Q: The target is a BON domain-containing protein from Catenulispora subtropica, possibly just one domain of it: LFTRPDAEIRTEILDDVLLRTLWIDPREMDVSVADGVVRMRGTVEARSVAELVERVVRVTDGVVDVVNELGYERDDTGDKPSPGPLHGVFGHRRPPGV

The starting antibody Fv is: VH: QVQLQQSGAELVKPGASVKLSCKASGYTFTDYYLYWVKQRPGQGLEWIGEIYPRDGSTNFNEKFKSKATLTVDKSSSTAYMQLSSLTSEDSAVYYCTRLDVDDYWGQGTLVTVSA VL: DIQMTQSPASLSVSVGETVTITCRASENIKYSVAWYQQKQGKSPQLLVYALSILQDGVPSRFSGSGSGTQYSLKINSLQSEDFGSYYCQHISKNTSTFGGGTKLEIK

The predicted pose of the binder on its target:
């Protein structure tokens, strides 16, 4: 392949980045990939989580750009010096290879 | 509350097989991978493998592919690991664990292989 | 295959000291690093995931960091409850590797 297929990028984001690296249930958000541009929608627990997701997705092989449309329940940036809980909401898991 | 309840200690002879269980409760069993981890006395942690209960798909540490078999019973929310052809090297505590969103660990099952 | 080489294997320290435990990965594993604490006779417990994110309930004296192939867990101002064993872990699709562990003992 001369470029990574969008479907392979999406699978890596769901199975490796969200699930295994960030410990986030992939069903919390909608992830789509077109021409290497990753769009993310959904709601996570905190703003710092939404920002972390973008940082990790942006360094994933084949990702050209990230459109981060994640919302958050709590803005935990700039107000507190110490970290709080950053985990997402529990939910259903996707089958492998989706 | 999420719980992983493991079966009791096993004393087994070399060459035998043993089947360990891990009963999950407090969450939707088919939604999360379960992992199995070995720890020999006084030693570190070794990943054995993982299973996705929805479809039974597995991945293994190469070291354990011929040693361990992972299965689930979805109706009872129970995962199983069978260890075959036991030797003294298999004497260890075995954990089942869910490592997603939060970490949840079983209490461990001690397997002692003794002639 | 990713290999995780953890050091030191053991360390004797006093309450109030600052400790750094290191894992070297065989390749750049970016954010895919977790750290666990295990008290004697107990199951491991997650301390840090995603390189630097503290698990809920973990005191801020713990911190994770790293780049390239080198990753660290730092414990500032060690408390008596911090003695035990520590493990790094890399986990990805289809594989997981623990470091060899570090036993942290009271001096």
């Amino acid at each position: 392949l001369f470029t990574r297929p969008d479907a392979e990028i999406r699978t890596e984001i769901l199975d490796d980045v969200l699930l295994r690296t960030l410990w986030i249930d992939p069903r919390e958000m909608d992830v789509s990939v077109a021409d290497g541009v990753v769009r993310m929608r959904g709601t996570v627990e905190a703003r710092s989580v939404a920002e972390l997701v973008e940082r990790v997705v942006r360094v994933t092989d084949g990702v050209v750009d990230v459109v981060n449309e994640l919302g958050y329940e709590r803005d935990d940036t700039g107000d507190k010096p110490s970290p709080g809980p950053l985990h997402g909401v529990f939910g259903h898991r996707r089958p492998p290879g989706v | 509350q999420v719980q992983l309840q493991q079966s009791g200690a096993e004393l087994v002879k070399p060459g035998a097989s043993v089947k360990l269980s891990c009963k999950a409760s407090g969450y939707t069993f088919t939604d999360y991978y379960l992992y199995w981890v070995k720890q020999r006395p006084g030693q570190g942690l070794e990943w054995i493998g993982e299973i996705y209960p929805r479809d039974g798909s597995t991945n293994f540490n190469e070291k354990f592919k011929s040693k361990a078999t992972l299965t689930v019973d979805k109706s009872s929310s129970t995962a199983y690991m069978q260890l075959s052809s036991l030797t003294s090297e298999d004497s260890a505590v075995y954990y089942c664990t869910r490592l997603d969103v939060d970490d949840y660990w079983g209490q461990g099952t001690l397997v002692t292989v003794s002639a | 295959d990713i290999q995780m080489t953890q050091s030191p294997a053991s360390l004797s320290v006093s309450v109030g000291e600052t400790v750094t435990i290191t894992c070297r990965a065989s390749e750049n594993i970016k954010y895919s690093v977790a750290w666990y604490q295990q008290k004697q006779g107990k199951s491991p417990q997650l301390l840090v995931y995603a390189l630097s994110i503290l698990q809920d309930g973990v005191p801020s004296r713990f911190s994770g960091s790293g780049s390239g192939t080198q990753y660290s867990l730092k414990i500032n101002s060690l408390q008596s409850e911090d003695f035990g064993s520590y493990y790094c872990q890399h986990i990805s699709k289809n594989t997981s590797t623990f470091g060899g562990g570090t036993k942290l003992e009271i001096k």

Where do they meet?

A: The site includes target helix residues L19 to L22, L52, V56 and V59, and loop residues W23 and D61. Antibody positions carry H: for the heavy chain or L: for the light chain and are numbered sequentially along each; unprefixed residues are the target's. All structures and binding changes here come from computation, and none is measured. Each mutant is built on and compared with the incumbent, the best design so far.

Q: What happens with S to G at position L:32 and Y to W at position L:49?

A: The pair is predicted to weaken binding greatly. L:S32 in CDR-L1 hydrogen-bonds to T21, and framework residue L:Y49 rests against L22, W23 and H87. Glycine removes a hydroxyl and tryptophan adds bulk, but the mutant has no reliable placement to show which matters.

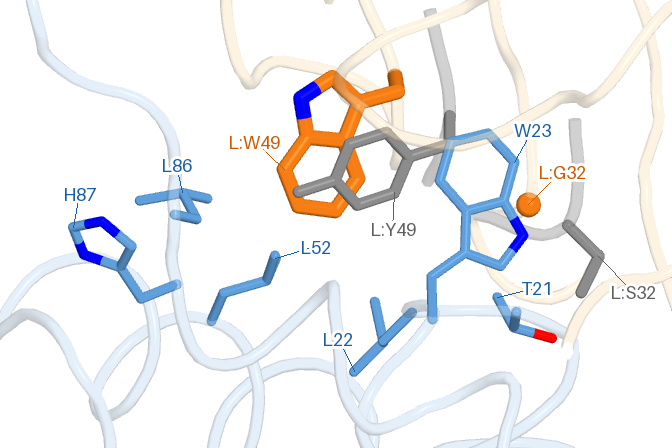
The mutations at L:32 and L:49 appear near T21, L22, W23 and H87, with old side chains gray, new ones orange and target residues blue. Here and below, any dashes link polar atoms that lie close in one sampled model; only those that persist from model to model count as bonds in the text.

Q: And Y to L at position L:49 alone?

A: The calculation strongly disfavors it. The docking becomes uncertain, so I can only infer that short, branched leucine fails to reach across the surface tyrosine covers.

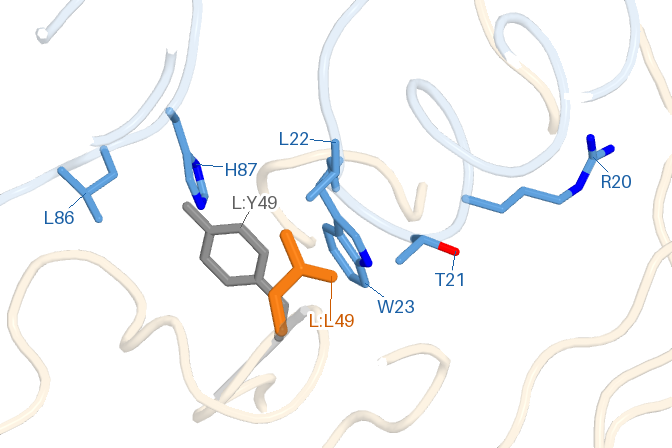
Y to L at position L:49 is overlaid on the earlier pose, near L22, W23 and H87.

Q: What about Y to F at position H:33 with L to I at position H:99?

A: Together they are computed to be highly unfavorable. H:Y33 in CDR-H1 lies against L19 and R20, and H:L99 in CDR-H3 against W23. No dependable pose emerges; the missing hydroxyl, the altered branching or both could be responsible.

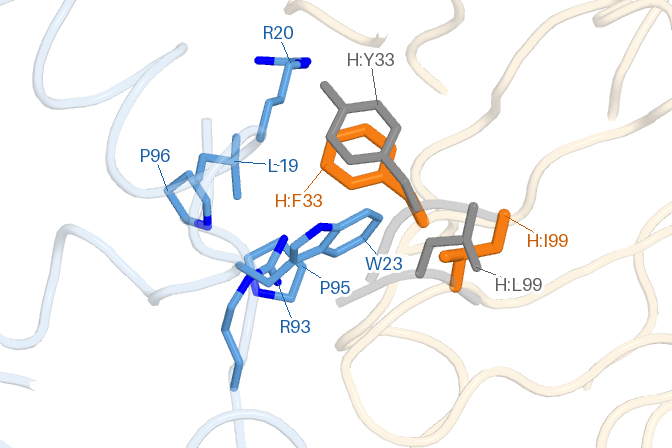
The mutations at H:33 and H:99 are shown with L19, R20 and W23.

Q: How do V to I at position H:101 and D to L at position H:102 fare?

A: They are predicted to weaken binding. Both original CDR-H3 residues hydrogen-bond to H87, H:V101 through its backbone. H:I101 only grazes W23, H87 and F90, while H:L102 makes no lasting contact. H:L99 and H:D103 also leave W23, suggesting that the loop sits less well.

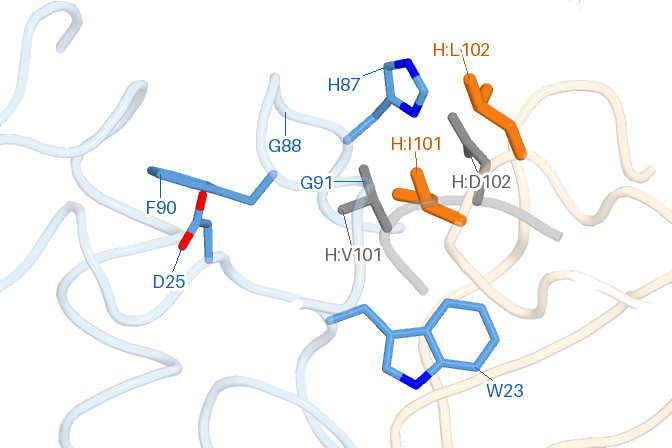
The mutations at H:101 and H:102 are shown with W23, H87 and F90.

Q: What of Y to F at position H:32 with D to I at position L:56?

A: This mutant is disfavored by the calculation. H:F32 keeps tyrosine's contact with R93, while L:56 in CDR-L2 moves from P85 to H87. H:V101 gains W23 but loses its hydrogen bond to H87, and H:L99 and H:D103 lose W23. Neither mutation can be singled out.

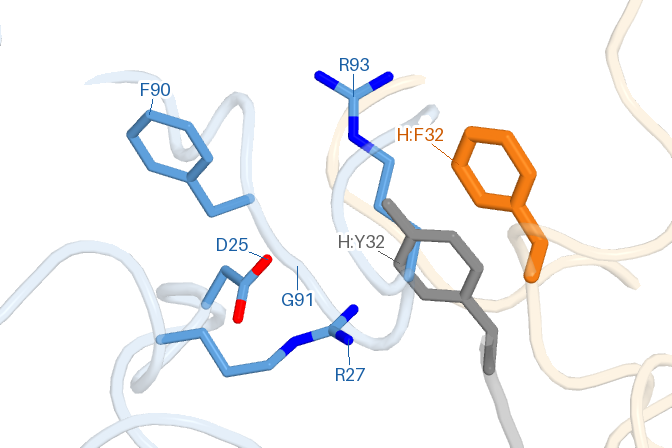
Y to F at position H:32 is shown with R27 and R93.

Q: And Y to G at position H:52 with Y to Q at position L:49?

A: A large weakening of binding is predicted. The mutations remove the ring of H:Y52 in CDR-H2 from R94 and that of L:Y49 from L22, W23 and H87. With no trustworthy pose, their effects cannot be separated.

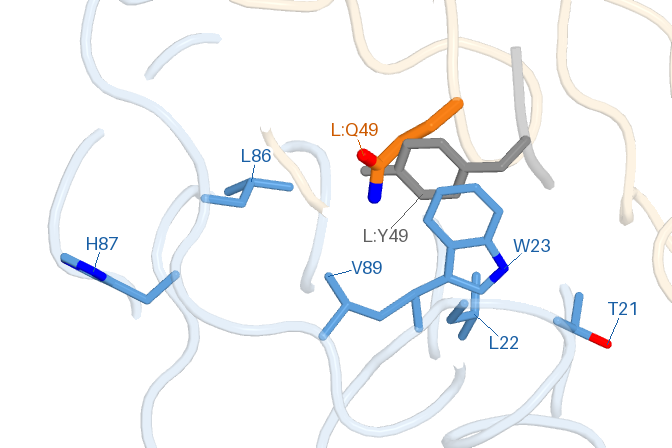
Y to Q at position L:49 is shown with L22, W23 and H87.

Q: What does Y to R at position L:49 do?

A: It is predicted to strengthen binding, and becomes the incumbent. Arginine keeps the W23 contact and gives up L22 and H87. The antibody shifts, bringing L:Y31 against R55 and L:S32 against T21. A long, positive side chain may suit this spot by lying along the tryptophan ring with acidic E45 nearby.

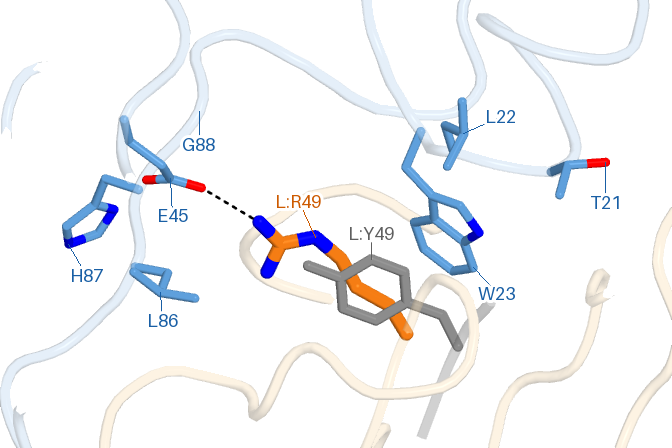
Y to R at position L:49 is shown with L22, W23, E45 and H87.

Q: How about D to K at position L:56?

A: This is computed to be very unfavorable. Aspartate touches P85, whereas lysine finds no stable partner, and the hydrogen bond from L:S32 to T21 disappears. Reversing the charge may be costly against an arginine-rich target, though no direct repulsion appears.

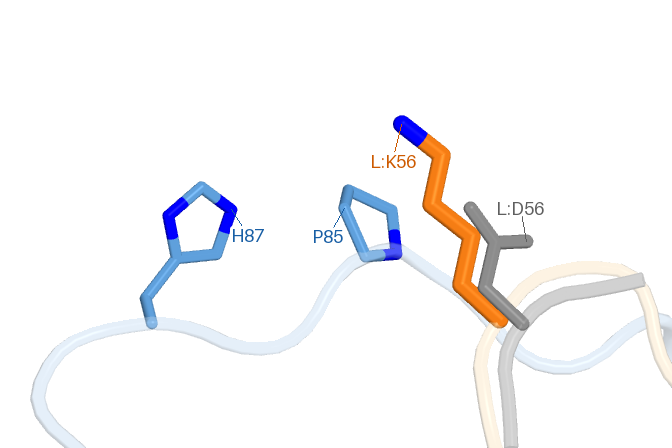
D to K at position L:56 is shown with P85 and H87.

Q: What comes of S to A at position H:57 with Y to T at position L:31?

A: The calculation disfavors them heavily. H:S57 has no persistent contact, but L:Y31 in CDR-L1 covers R55, V56 and V59. Threonine is probably too small for that patch, although the mutations come together and the resulting pose is unreliable.

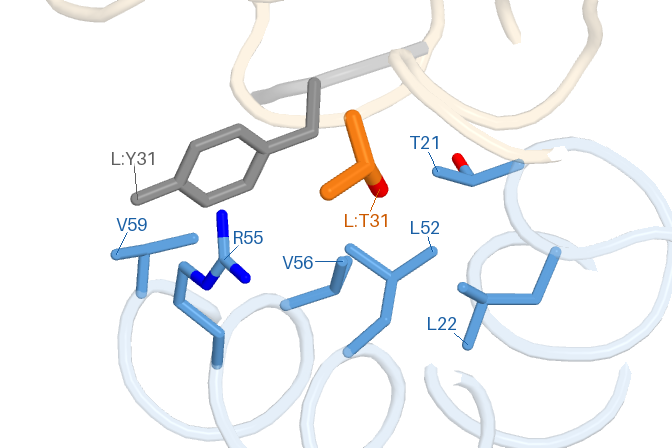
Y to T at position L:31 is overlaid on the earlier pose, near R55, V56 and V59.

Q: And Y to H at position H:33 with R to S at position H:54?

A: Predicted binding is essentially unchanged, so the incumbent stays. The pose shifts, and histidine preserves the hydrogen bond H:Y33 now makes to R20, though not its packing. Serine gives up the contact of H:R54 with P96. Since phenylalanine cannot form that bond, a polar ring at H:33 may be what counts.

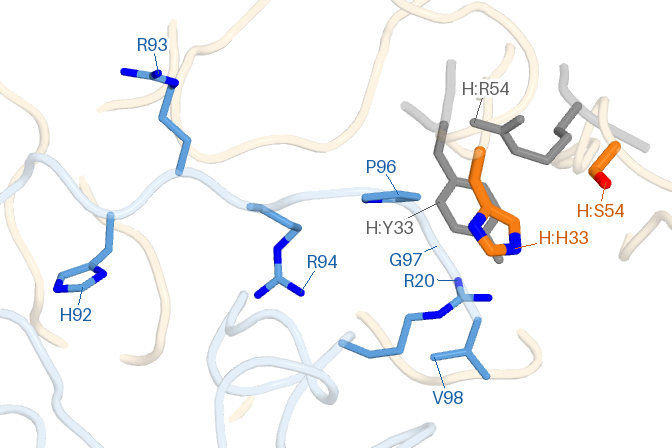
The mutations at H:33 and H:54 are shown with R20 and P96.

Q: What about Y to K at position H:35?

A: Binding is predicted to weaken. This CDR-H1 tyrosine hydrogen-bonds to R20, whereas lysine puts a positive charge beside it, and H:Y33 stops leaning on R20. Repulsion probably outweighs the new contacts that nearby residues make with R94, P96 and G97.

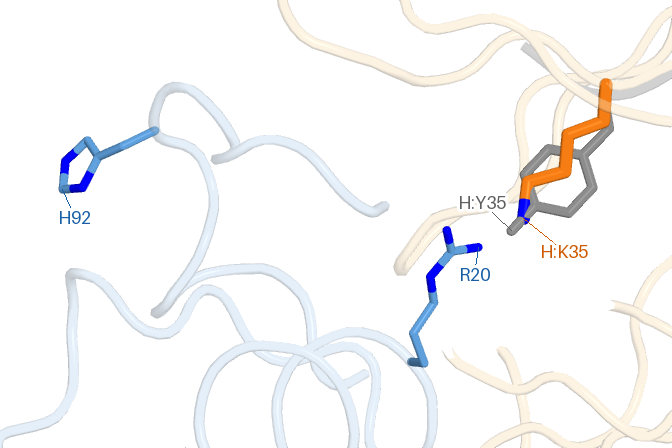
Y to K at position H:35 is shown with R20 and H92.

Q: How does Y to F at position H:32 fare with D to L at position H:100?

A: The calculation favors this pair, making it the incumbent. In a shifted pose, H:F32 loses tyrosine's hydrogen bond and packing with R93. H:D100 touches G91, whereas H:L100 nestles against L19, R20 and W23. Burying that largely hydrophobic patch is a plausible explanation, but leucine is never tested alone.

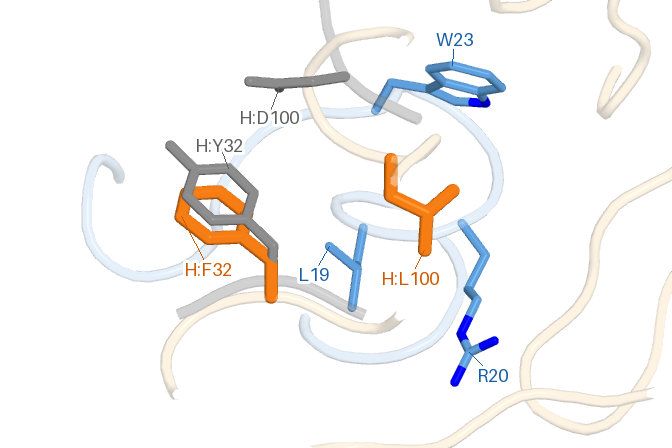
The mutations at H:32 and H:100 are shown with L19, R20 and W23, the old binder overlaid on the new pose.

Q: And L to Y at position H:100 with Y to W at position L:31?

A: They are predicted to weaken binding sharply. H:Y100 leaves L19 and R20 for I24 and D25, keeping W23, while L:W31 abandons R55, V56 and V59 for T21. The antibody moves, breaking the salt bridge from L:K30 to D61 and the hydrogen bond from H:Y35 to R20. One or both larger side chains may not fit.

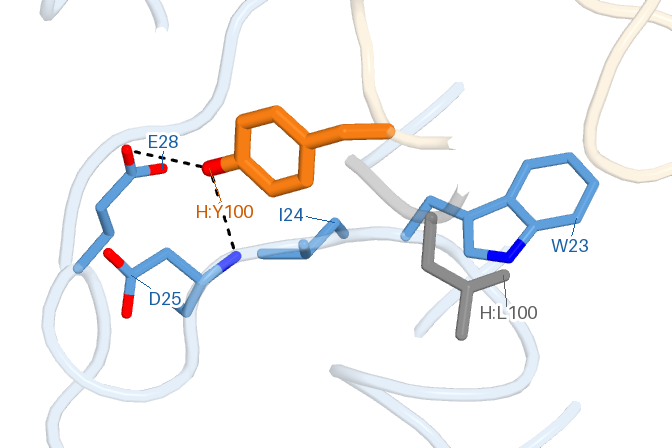
L to Y at position H:100 is shown with W23, I24 and D25, the old binder overlaid on the new pose.

Q: What happens with Y to G at position L:31 and I to W at position L:91?

A: The result is computed to be strongly unfavorable. Glycine removes the ring covering R55, V56 and V59, and tryptophan may crowd the space L:I91 in CDR-L3 fills against R20 and W23. The placement is too uncertain to confirm either idea.

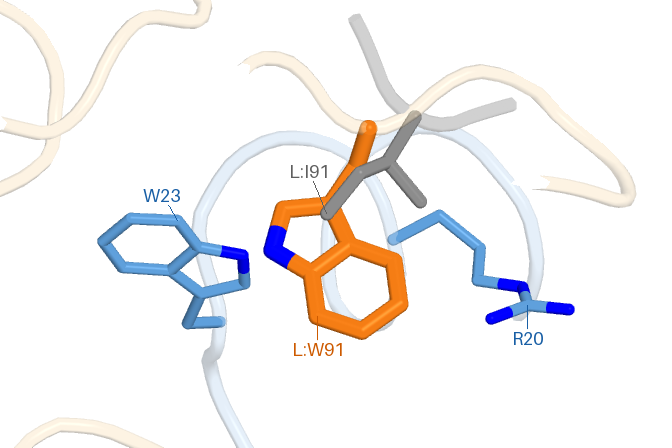
I to W at position L:91 is shown with R20 and W23.

Q: What of F to I at position H:29 with R to K at position L:49?

A: These are computed to be favorable and give a new incumbent. Neither residue at H:29 holds a contact with the target. L:K49 stays against W23 but lacks the salt bridge L:R49 makes with E45 in the preceding design. The contacts do not explain the gain, though that bridge appears dispensable.

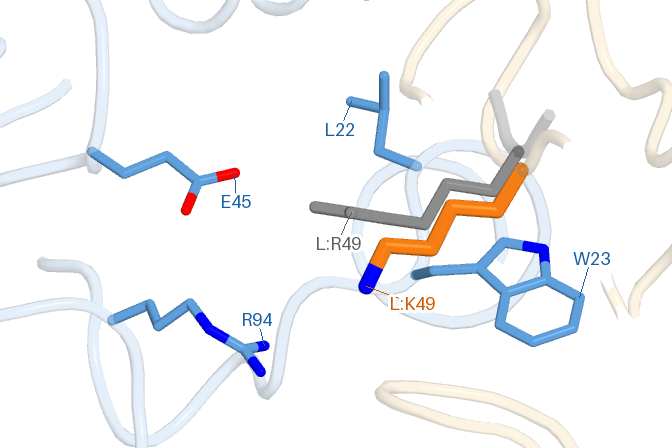
R to K at position L:49 is shown with W23 and E45.

Q: And G to D at position H:26 with S to K at position L:32?

A: The calculation disfavors this mutant by a wide margin. H:26 stays clear of the target. L:K32 forms salt bridges with E12 and D16 and still touches T21, but loses serine's hydrogen bond. H:Y35 and H:L100 lose R20, and L:I91 loses W23, so the new bridges may come at the expense of the central contacts.

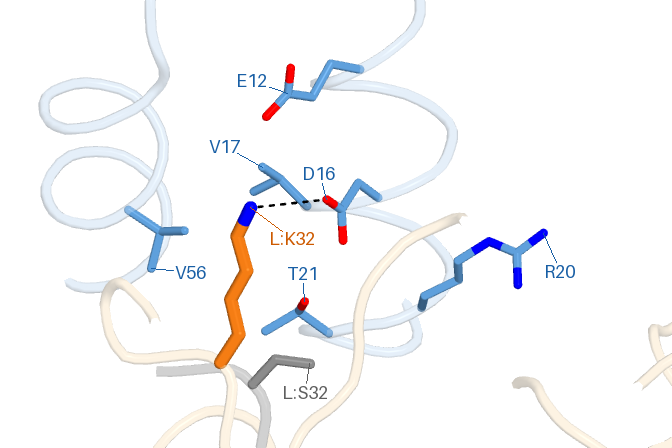
S to K at position L:32 is shown with E12, D16 and T21.

Q: Which design comes out best overall?

A: It carries F to I at position H:29, Y to F at position H:32, D to L at position H:100 and Y to K at position L:49. It is predicted to bind far more strongly than the start, with a confidently modelled interface: VH: QVQLQQSGAELVKPGASVKLSCKASGYTITDFYLYWVKQRPGQGLEWIGEIYPRDGSTNFNEKFKSKATLTVDKSSSTAYMQLSSLTSEDSAVYYCTRLLVDDYWGQGTLVTVSA VL: DIQMTQSPASLSVSVGETVTITCRASENIKYSVAWYQQKQGKSPQLLVKALSILQDGVPSRFSGSGSGTQYSLKINSLQSEDFGSYYCQHISKNTSTFGGGTKLEIK

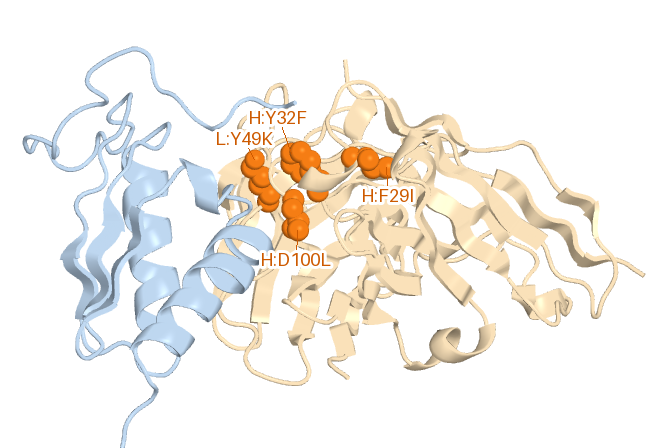
The final complex shows the target in pale blue, the binder in pale orange and the side chains that differ from the start as orange spheres.

Q: So what does this target want from a binder?

A: The predictions favor building around R20 and W23. R20 takes hydrogen bonds from polar rings at H:33 and H:35 and a salt bridge from H:E50. W23 is surrounded by aliphatic H:L99, H:L100, L:L46 and L:I91, plus a long, positive side chain at L:49. Alongside, the favored designs keep small, polar L:S32 on T21, L:Y31 over R55, V56 and V59, and L:K30 paired with D61.

The predictions argue against lysine at H:35 or L:56 and leucine at L:49. On the less certain evidence of paired mutations, they also discourage replacing L:Y31, enlarging L:32, L:91 or H:100, and making H:102 hydrophobic. New salt bridges do not appear worth disturbing the fit around R20 and W23.